Designing a minibinder against a Lachnospiraceae helix-turn-helix protein

The starting design is an 87-residue helical minibinder that lays its first and third helices against a helix-turn-helix protein from Lachnospiraceae, possibly one domain of a longer chain.

Target sequence: MQIEKYIADKITFLCEKRDISKYRLSQLSGISQSSLGRIMAQENLPSLITLEKICAALGVTLSQLFSGR

Starting binder sequence: SPEELEKRMKEVQKIIYQKMVKFHEETKGMSLKERVREHKKLIRSILKEFKNESKEVRAMTRDMLRRQYKVFLKDVAAAAAAEAAND

This is the structural model for those sequences.
């Protein structure tokens, strides 16, 4: 399985569902737009700490991120 | 070297994320108690797989597992409370 694609797709889906732009996600998570761009383009695997910040900004838990739902 | 360590840590992170996604898919029909037992088995398996890694990789692995398990147990507790409320 390509985990970079899985993570990027989940973040994109949650952003679309909550109507959150990459810019807004950057503000809420504290992760730079360039770093988010690389993650969402499947070019970089984020650390767990980075994923925690993204999850908090999107209102989900790490378990929910990994659950396929 | 610092570059080799960073590369290995990223590789291990990838493996752990893959195992977490697979865990959630494979336990999707199980009871809450069964899922907790399977999560504990997964933790032991990962710790065993990486037991001969550097101190830094082992520390990162333990931290990742602790953080993920804590979140998992919170989700299980919430699900258990919802089930009790319907009883």
């Amino acid at each position: 399985m390509q985990i970079e694609k899985y993570i990027a797709d989940k973040i994109t889906f949650l952003c679309e569902k909550r109507d959150i732009s990459k810019y807004r996600l950057s503000q809420l998570s504290g992760i730079s737009q360039s770093s988010l761009g690389r993650i969402m383009a499947q070019e970089n695997l984020p650390s767990l700490i980075t994923l925690e910040k993204i999850c908090a900004a999107l209102g989900v838990t790490l378990s929910q991120l990994f659950s396929g739902r | 070297s610092p570059e080799e360590l960073e590369k290995r840590m990223k590789e291990v992170q990838k493996i752990i994320y893959q195992k977490m996604v697979k865990f959630h898919e494979e336990t999707k029909g199980m009871s809450l108690k069964e899922r907790v037992r399977e999560h504990k088995k997964l933790i032991r398996s990962i710790l065993k797989e990486f037991k001969n890694e550097s101190k830094e990789v082992r520390a990162m692995t333990r931290d990742m597992l602790r953080r993920q398990y804590k979140v998992f147990l919170k989700d299980v507790a919430a699900a258990a409370a919802a089930e009790a409320a319907n009883d």

On the binder's first helix, Tyr17 nestles among target Ile3, Ile7, Leu45, Leu48, Leu51 and Phe66 and hydrogen bonds to the nearby target backbone. Lys14 forms a salt bridge with target Glu4, while Met20, Val21 and His24 gather around target Phe66. On the third helix, Arg67 pairs with target Glu52, and Gln68, Val71 and Asp75 line the target stretch from Thr61 to Ser63.

All structures and binding outcomes here are computer predictions, not measurements. Each trial mutates the baseline, the best design so far, and residues belong to the binder unless marked as the target's.

What happens on changing valine 21 to phenylalanine and glutamine 68 to histidine? The design is predicted to bind much more weakly. Phe21 keeps target Tyr6 and Phe66 but trades target Met1 for Ile3 and Ile7, while Tyr17 loses target Ile7, suggesting that the new ring crowds it. His68 gives up glutamine's hydrogen bond to target Ser63 and its contact with target Phe66, so either mutation could be responsible.

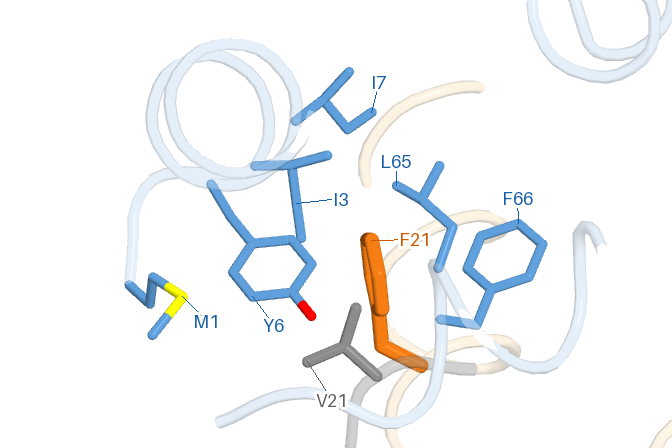
Valine 21 to phenylalanine near target Ile3, Tyr6, Ile7 and Phe66, with the old side chain gray, the new one orange and target residues blue. In every panel, a dashed line is a polar contact in that particular model; the description keeps to bonds found in a majority of the models.

How does the binder fare with asparagine 52 to aspartate, methionine 60 to histidine and threonine 61 to isoleucine? It is predicted to bind more weakly. None of these positions, in a loop and the third helix, steadily touches the target before or after, so the contacts do not explain the loss.

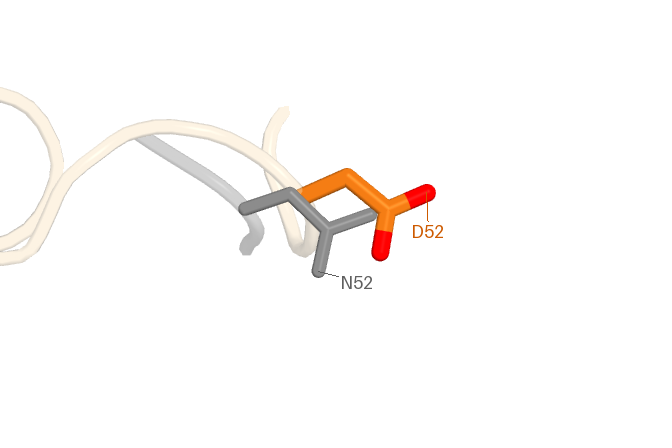
Asparagine 52 to aspartate, with no target residue close enough to draw.

What follows from glutamine 68 to leucine and alanine 85 to leucine? This design is predicted to bind more tightly, and both mutations enter the baseline. Leu68 gives up the hydrogen bond to target Ser63 but keeps target Phe66 and adds target Leu48 and Leu62. Lys10 also gains a hydrogen bond to the backbone of target Leu45. Since position 85 makes no lasting contact, the likelier cause is a nonpolar side chain meeting a nonpolar patch at position 68, though neither mutation is tested alone.

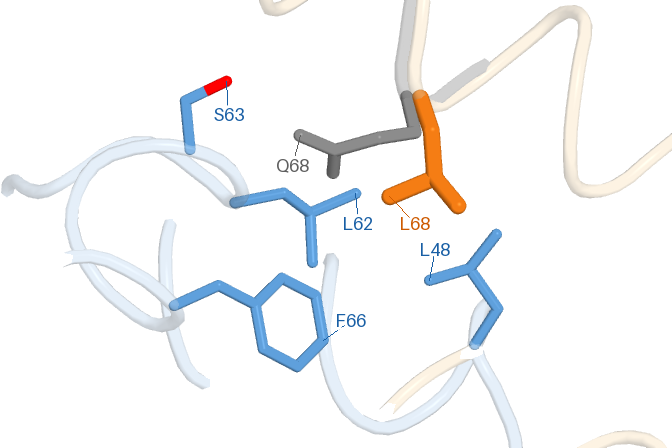
Glutamine 68 to leucine beside target Leu48, Leu62, Ser63 and Phe66.

What do tyrosine 17 to glutamine, glutamine 18 to asparagine and valine 21 to isoleucine do together? Predicted binding is much weaker. Of tyrosine's hydrophobic partners, Gln17 retains only target Ile3, and the hydrogen bonds to the backbone of target Pro46 and Leu48 disappear. The shorter Asn18 loses the bond to the backbone of target Met1, and Ile21 shifts from target Met1 to Ile3. Removing the ring plausibly costs the most.

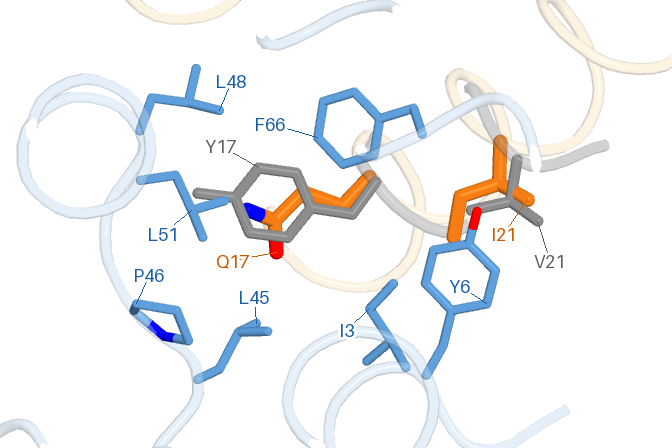
Tyrosine 17 to glutamine and valine 21 to isoleucine among target Ile3, Tyr6, Pro46, Leu48 and Phe66.

What about methionine 20 to tyrosine, histidine 24 to tyrosine and valine 71 to serine? Predicted binding is about the same, and the baseline stays. Tyr20 only grazes target Phe66, where methionine rested against it. However, Tyr24 adds a hydrogen bond to target Ser63, and Ser71 replaces valine's contact with target Leu62 with bonds to the backbone of target Leu62 and Ser63. Polar gains may offset lost packing.

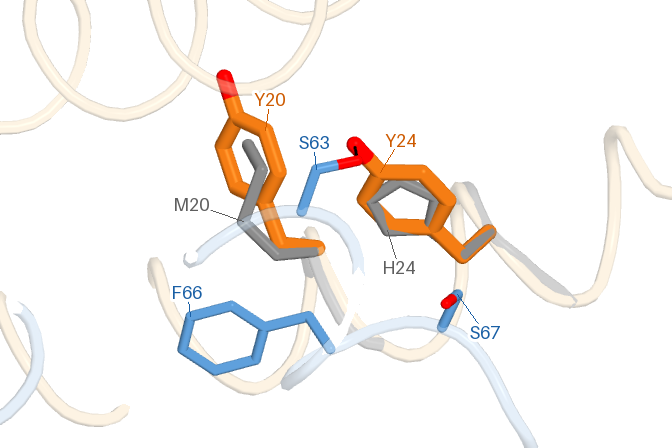
Histidine 24 to tyrosine and methionine 20 to tyrosine near target Ser63, Phe66 and Ser67.

Where do methionine 20 to isoleucine, histidine 24 to isoleucine and methionine 64 to tyrosine lead? The variant is predicted to bind much more weakly. Each position keeps its partners, including target Leu48 for Tyr64, but Tyr17 loses that same leucine and Leu68 loses target Leu62. The new shapes, branched or bulky, may disturb how their neighbors fit.

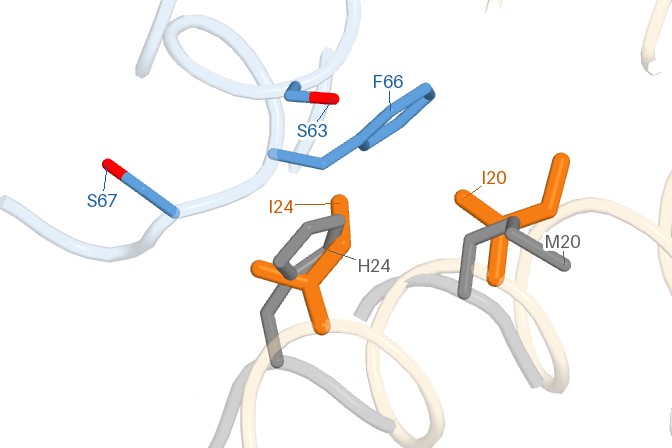
Histidine 24 to isoleucine and methionine 20 to isoleucine beside target Ser63, Phe66 and Ser67.

What is the effect of lysine 14 to phenylalanine, methionine 20 to leucine and phenylalanine 72 to asparagine? Much weaker binding is predicted, and the binder sits differently. Phe14 lacks the salt bridge to target Glu4 and lies against target Gln2, Ile3 and Tyr6. Leu20 moves from target Phe66 to Leu48, and Asn72 loses a faint contact with target Ser63. With the whole arrangement altered, no single mutation can be blamed.

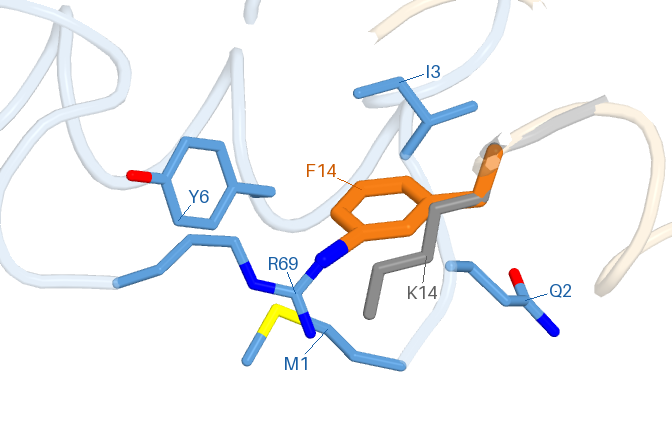
Lysine 14 to phenylalanine near target Gln2, Ile3 and Tyr6, with the old binder laid onto the new pose.

How does the baseline respond to lysine 10 to arginine, leucine 68 to phenylalanine and aspartate 75 to isoleucine? The result is predicted to bind more weakly. Arg10 loses the hydrogen bond to the backbone of target Leu45, and Ile75 cannot make aspartate's bond to target Thr61. Phe68 keeps target Leu48 and Phe66 but misses target Leu62, hinting that shape matters here as well as hydrophobicity.

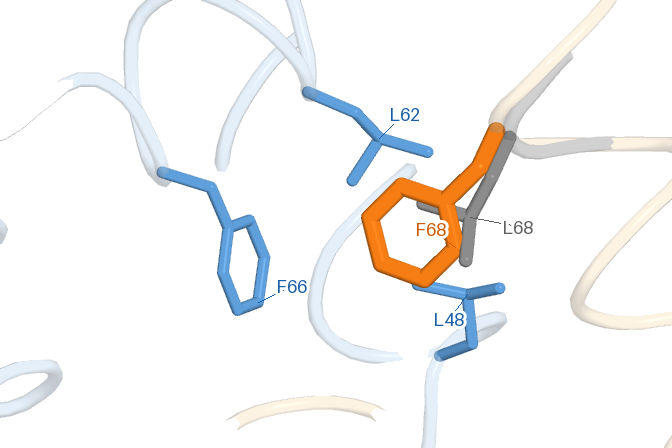
Leucine 68 to phenylalanine with target Leu48, Leu62 and Phe66.

What comes of lysine 14 to serine, glutamine 18 to phenylalanine and valine 21 to glutamate? Binding is predicted to weaken. Ser14 loses the salt bridge and hardly reaches target Ile3 and Leu45, while Phe18 cannot hydrogen bond to target Met1. Glu21 keeps only target Tyr6 of valine's partners, and its charge probably suits that largely nonpolar surface poorly.

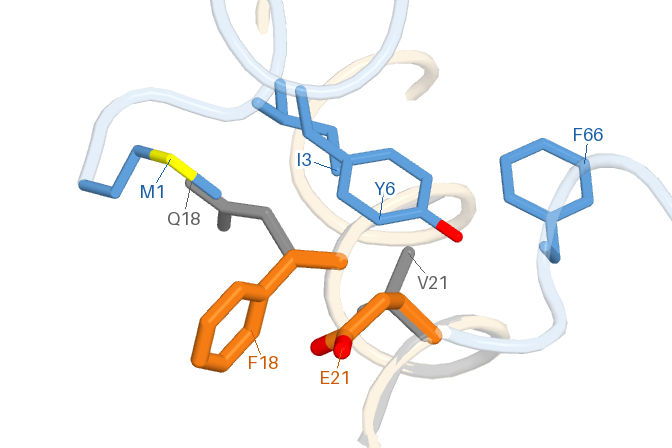
Valine 21 to glutamate and glutamine 18 to phenylalanine near target Met1, Ile3, Tyr6 and Phe66.

How do tyrosine 17 to methionine, methionine 20 to alanine and aspartate 75 to glutamate turn out? The design is predicted to bind much more weakly. Met17 preserves part of the hydrophobic contact but loses target Ile7 and Phe66 and the backbone hydrogen bonds. Ala20 still touches target Phe66, and Glu75 bonds to target Ser63 instead of Thr61. The site around position 17 appears to favor tyrosine's combination of ring and hydroxyl.

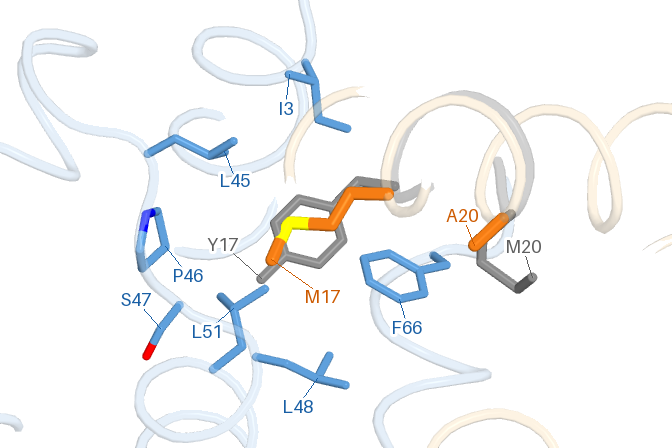
Tyrosine 17 to methionine and methionine 20 to alanine among target Ile3, Leu45, Pro46, Leu48, Leu51 and Phe66.

What if the mutations are methionine 20 to tryptophan and valine 21 to isoleucine? Predicted binding falls sharply. Both residues still meet target Phe66, but Ile21 loses target Met1, and His24 comes away from target Ser63, Phe66 and Ser67. Their combined bulk may prop this part of the helix off the target.

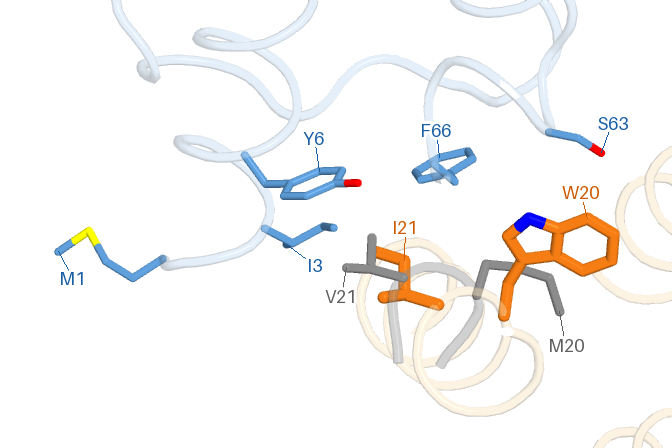
Valine 21 to isoleucine and methionine 20 to tryptophan near target Met1, Tyr6, Ser63 and Phe66.

What results from methionine 20 to phenylalanine, arginine 67 to lysine and aspartate 75 to glutamine? This variant is predicted to bind much more weakly. Phe20 merely brushes target Phe66, and Lys67 keeps target Leu48 without the salt bridge to target Glu52. Tyr17 also loses target Leu48, and Leu68 loses target Leu62. Hydrogen bonds from Gln75 to target Thr61 and Ser63 apparently do not compensate.

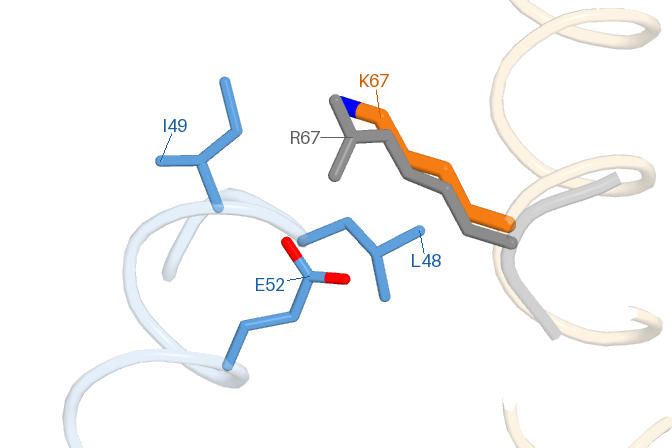
Arginine 67 to lysine beside target Leu48, Ile49 and Glu52.

How does a trial of lysine 14 to glutamate, histidine 24 to phenylalanine and methionine 60 to histidine go? The prediction is weaker binding. Glu14 still lies against target Ile3 and Leu45, but it puts a negative charge beside target Glu4, probably turning attraction into repulsion. Phe24 loses target Ser67, and Leu68 loses target Leu62 and Phe66. Position 60 remains without steady contact.

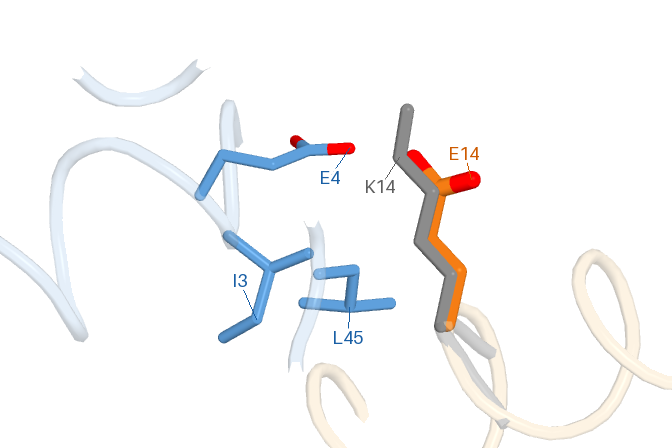
Lysine 14 to glutamate with target Ile3, Glu4 and Leu45.

What happens with glutamine 13 to threonine and histidine 24 to valine? Predicted binding is essentially unchanged, so the baseline is kept. Thr13 settles against target Leu45, which glutamine only skimmed, while Val24 keeps target Ser63 and Ser67 but loses target Phe66. As with tyrosine earlier, position 24 seems to tolerate some variety.

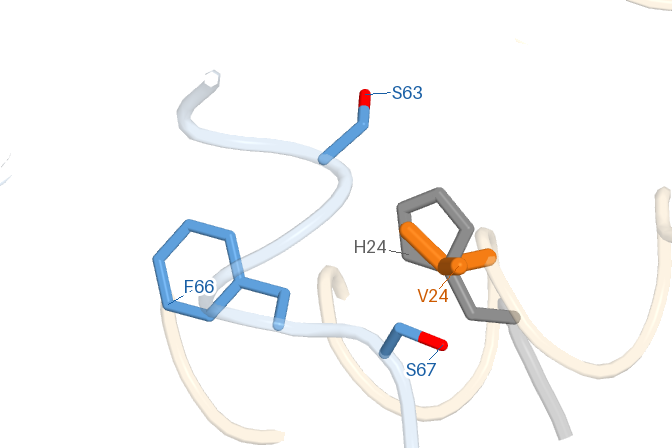
Histidine 24 to valine near target Ser63, Phe66 and Ser67.

What do lysine 14 to methionine, tyrosine 17 to valine and methionine 64 to lysine produce? The binder is predicted to bind much more weakly, in a different orientation. Val17 reaches only target Ile3 and Phe66, with no backbone hydrogen bonds. Met14 moves to target Tyr6 and Phe66, and Lys64 leaves target Leu48 for Gln2 and Ile3. Losing the tyrosine anchor and putting a charge at a hydrophobic contact could each encourage the shift.

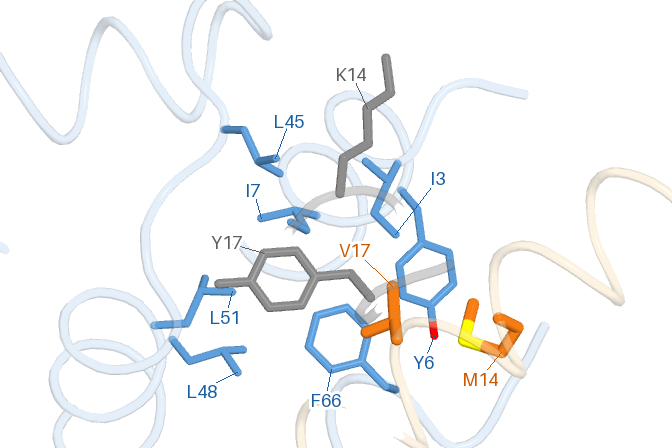
Tyrosine 17 to valine and lysine 14 to methionine among target Ile3, Tyr6, Leu45, Leu48 and Phe66.

How do lysine 14 to leucine and alanine 81 to aspartate compare with the baseline? The variant is predicted to bind about as tightly and is not carried forward. Leu14 keeps target Ile3 but loses target Leu45 and the salt bridge to target Glu4, while position 81 has no stable contact either way. That salt bridge therefore seems dispensable when an aliphatic side chain takes its place.

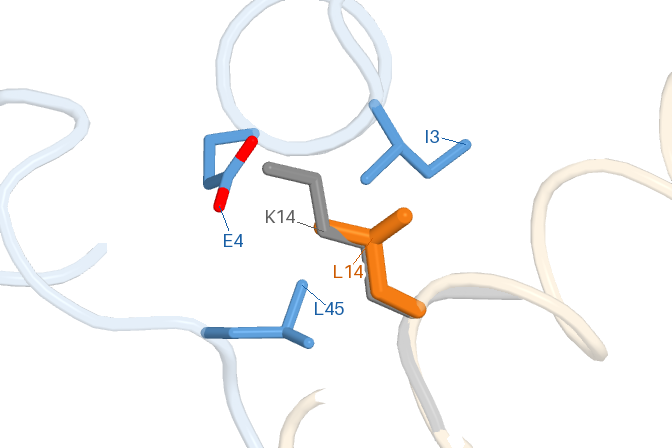
Lysine 14 to leucine beside target Ile3, Glu4 and Leu45.

What follows from lysine 14 to methionine, arginine 67 to lysine and valine 71 to serine? The design is predicted to bind more tightly and becomes the baseline. Met14 forgoes the salt bridge but holds both target Ile3 and Leu45, and Lys67 here keeps the pairing with target Glu52. Ser71 stays against target Leu62 while hydrogen bonding to the backbone of target Leu62 and Ser63, and Asp75 gains a bond to target Ser63. This polar network may supply the gain, but each mutation has also appeared in an unimproved design, so context seems to matter.

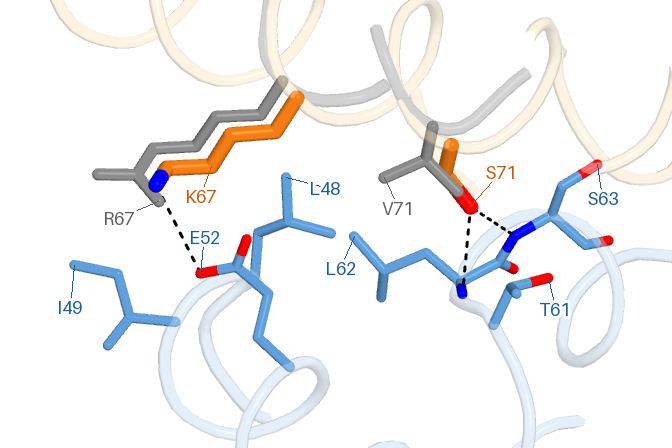
Arginine 67 to lysine and valine 71 to serine near target Leu48, Glu52, Leu62 and Ser63.

That design is the best overall and is predicted to bind much more tightly than the start. It carries lysine 14 to methionine, arginine 67 to lysine, glutamine 68 to leucine, valine 71 to serine and alanine 85 to leucine.

Final binder sequence: SPEELEKRMKEVQMIIYQKMVKFHEETKGMSLKERVREHKKLIRSILKEFKNESKEVRAMTRDMLRKLYKSFLKDVAAAAAAEALND

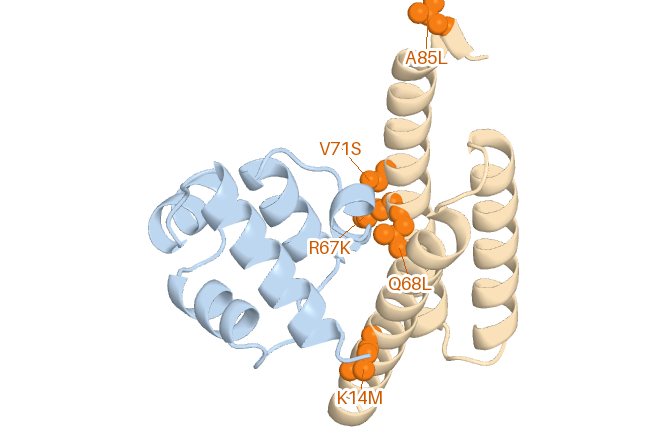
The whole final complex, with the target pale blue, the binder pale orange and side chains that differ from the start as orange spheres.

Because mutations come in groups, the preferences at single positions are inferences. On the first helix, the predictions favor Tyr17 as the anchor, filling the target's hydrophobic site and hydrogen bonding to its backbone. Around it they favor hydrogen-bonding Gln18, flexible Met20 and small, nonpolar Val21. Position 14 accepts methionine, lysine or leucine against target Ile3, and position 24 allows some latitude.

On the third helix, they favor nonpolar Met64 and Leu68 against target Leu48, a positive charge at 67 that reaches target Glu52, and small polar side chains, Ser71 and Asp75, along target Thr61 to Ser63. They disfavor replacing Tyr17, enlarging or charging position 21, putting a ring at 64 or 68, and placing a negative charge beside target Glu4. Most designs that replace Met20 are also predicted to bind much more weakly, so it is best kept against target Phe66.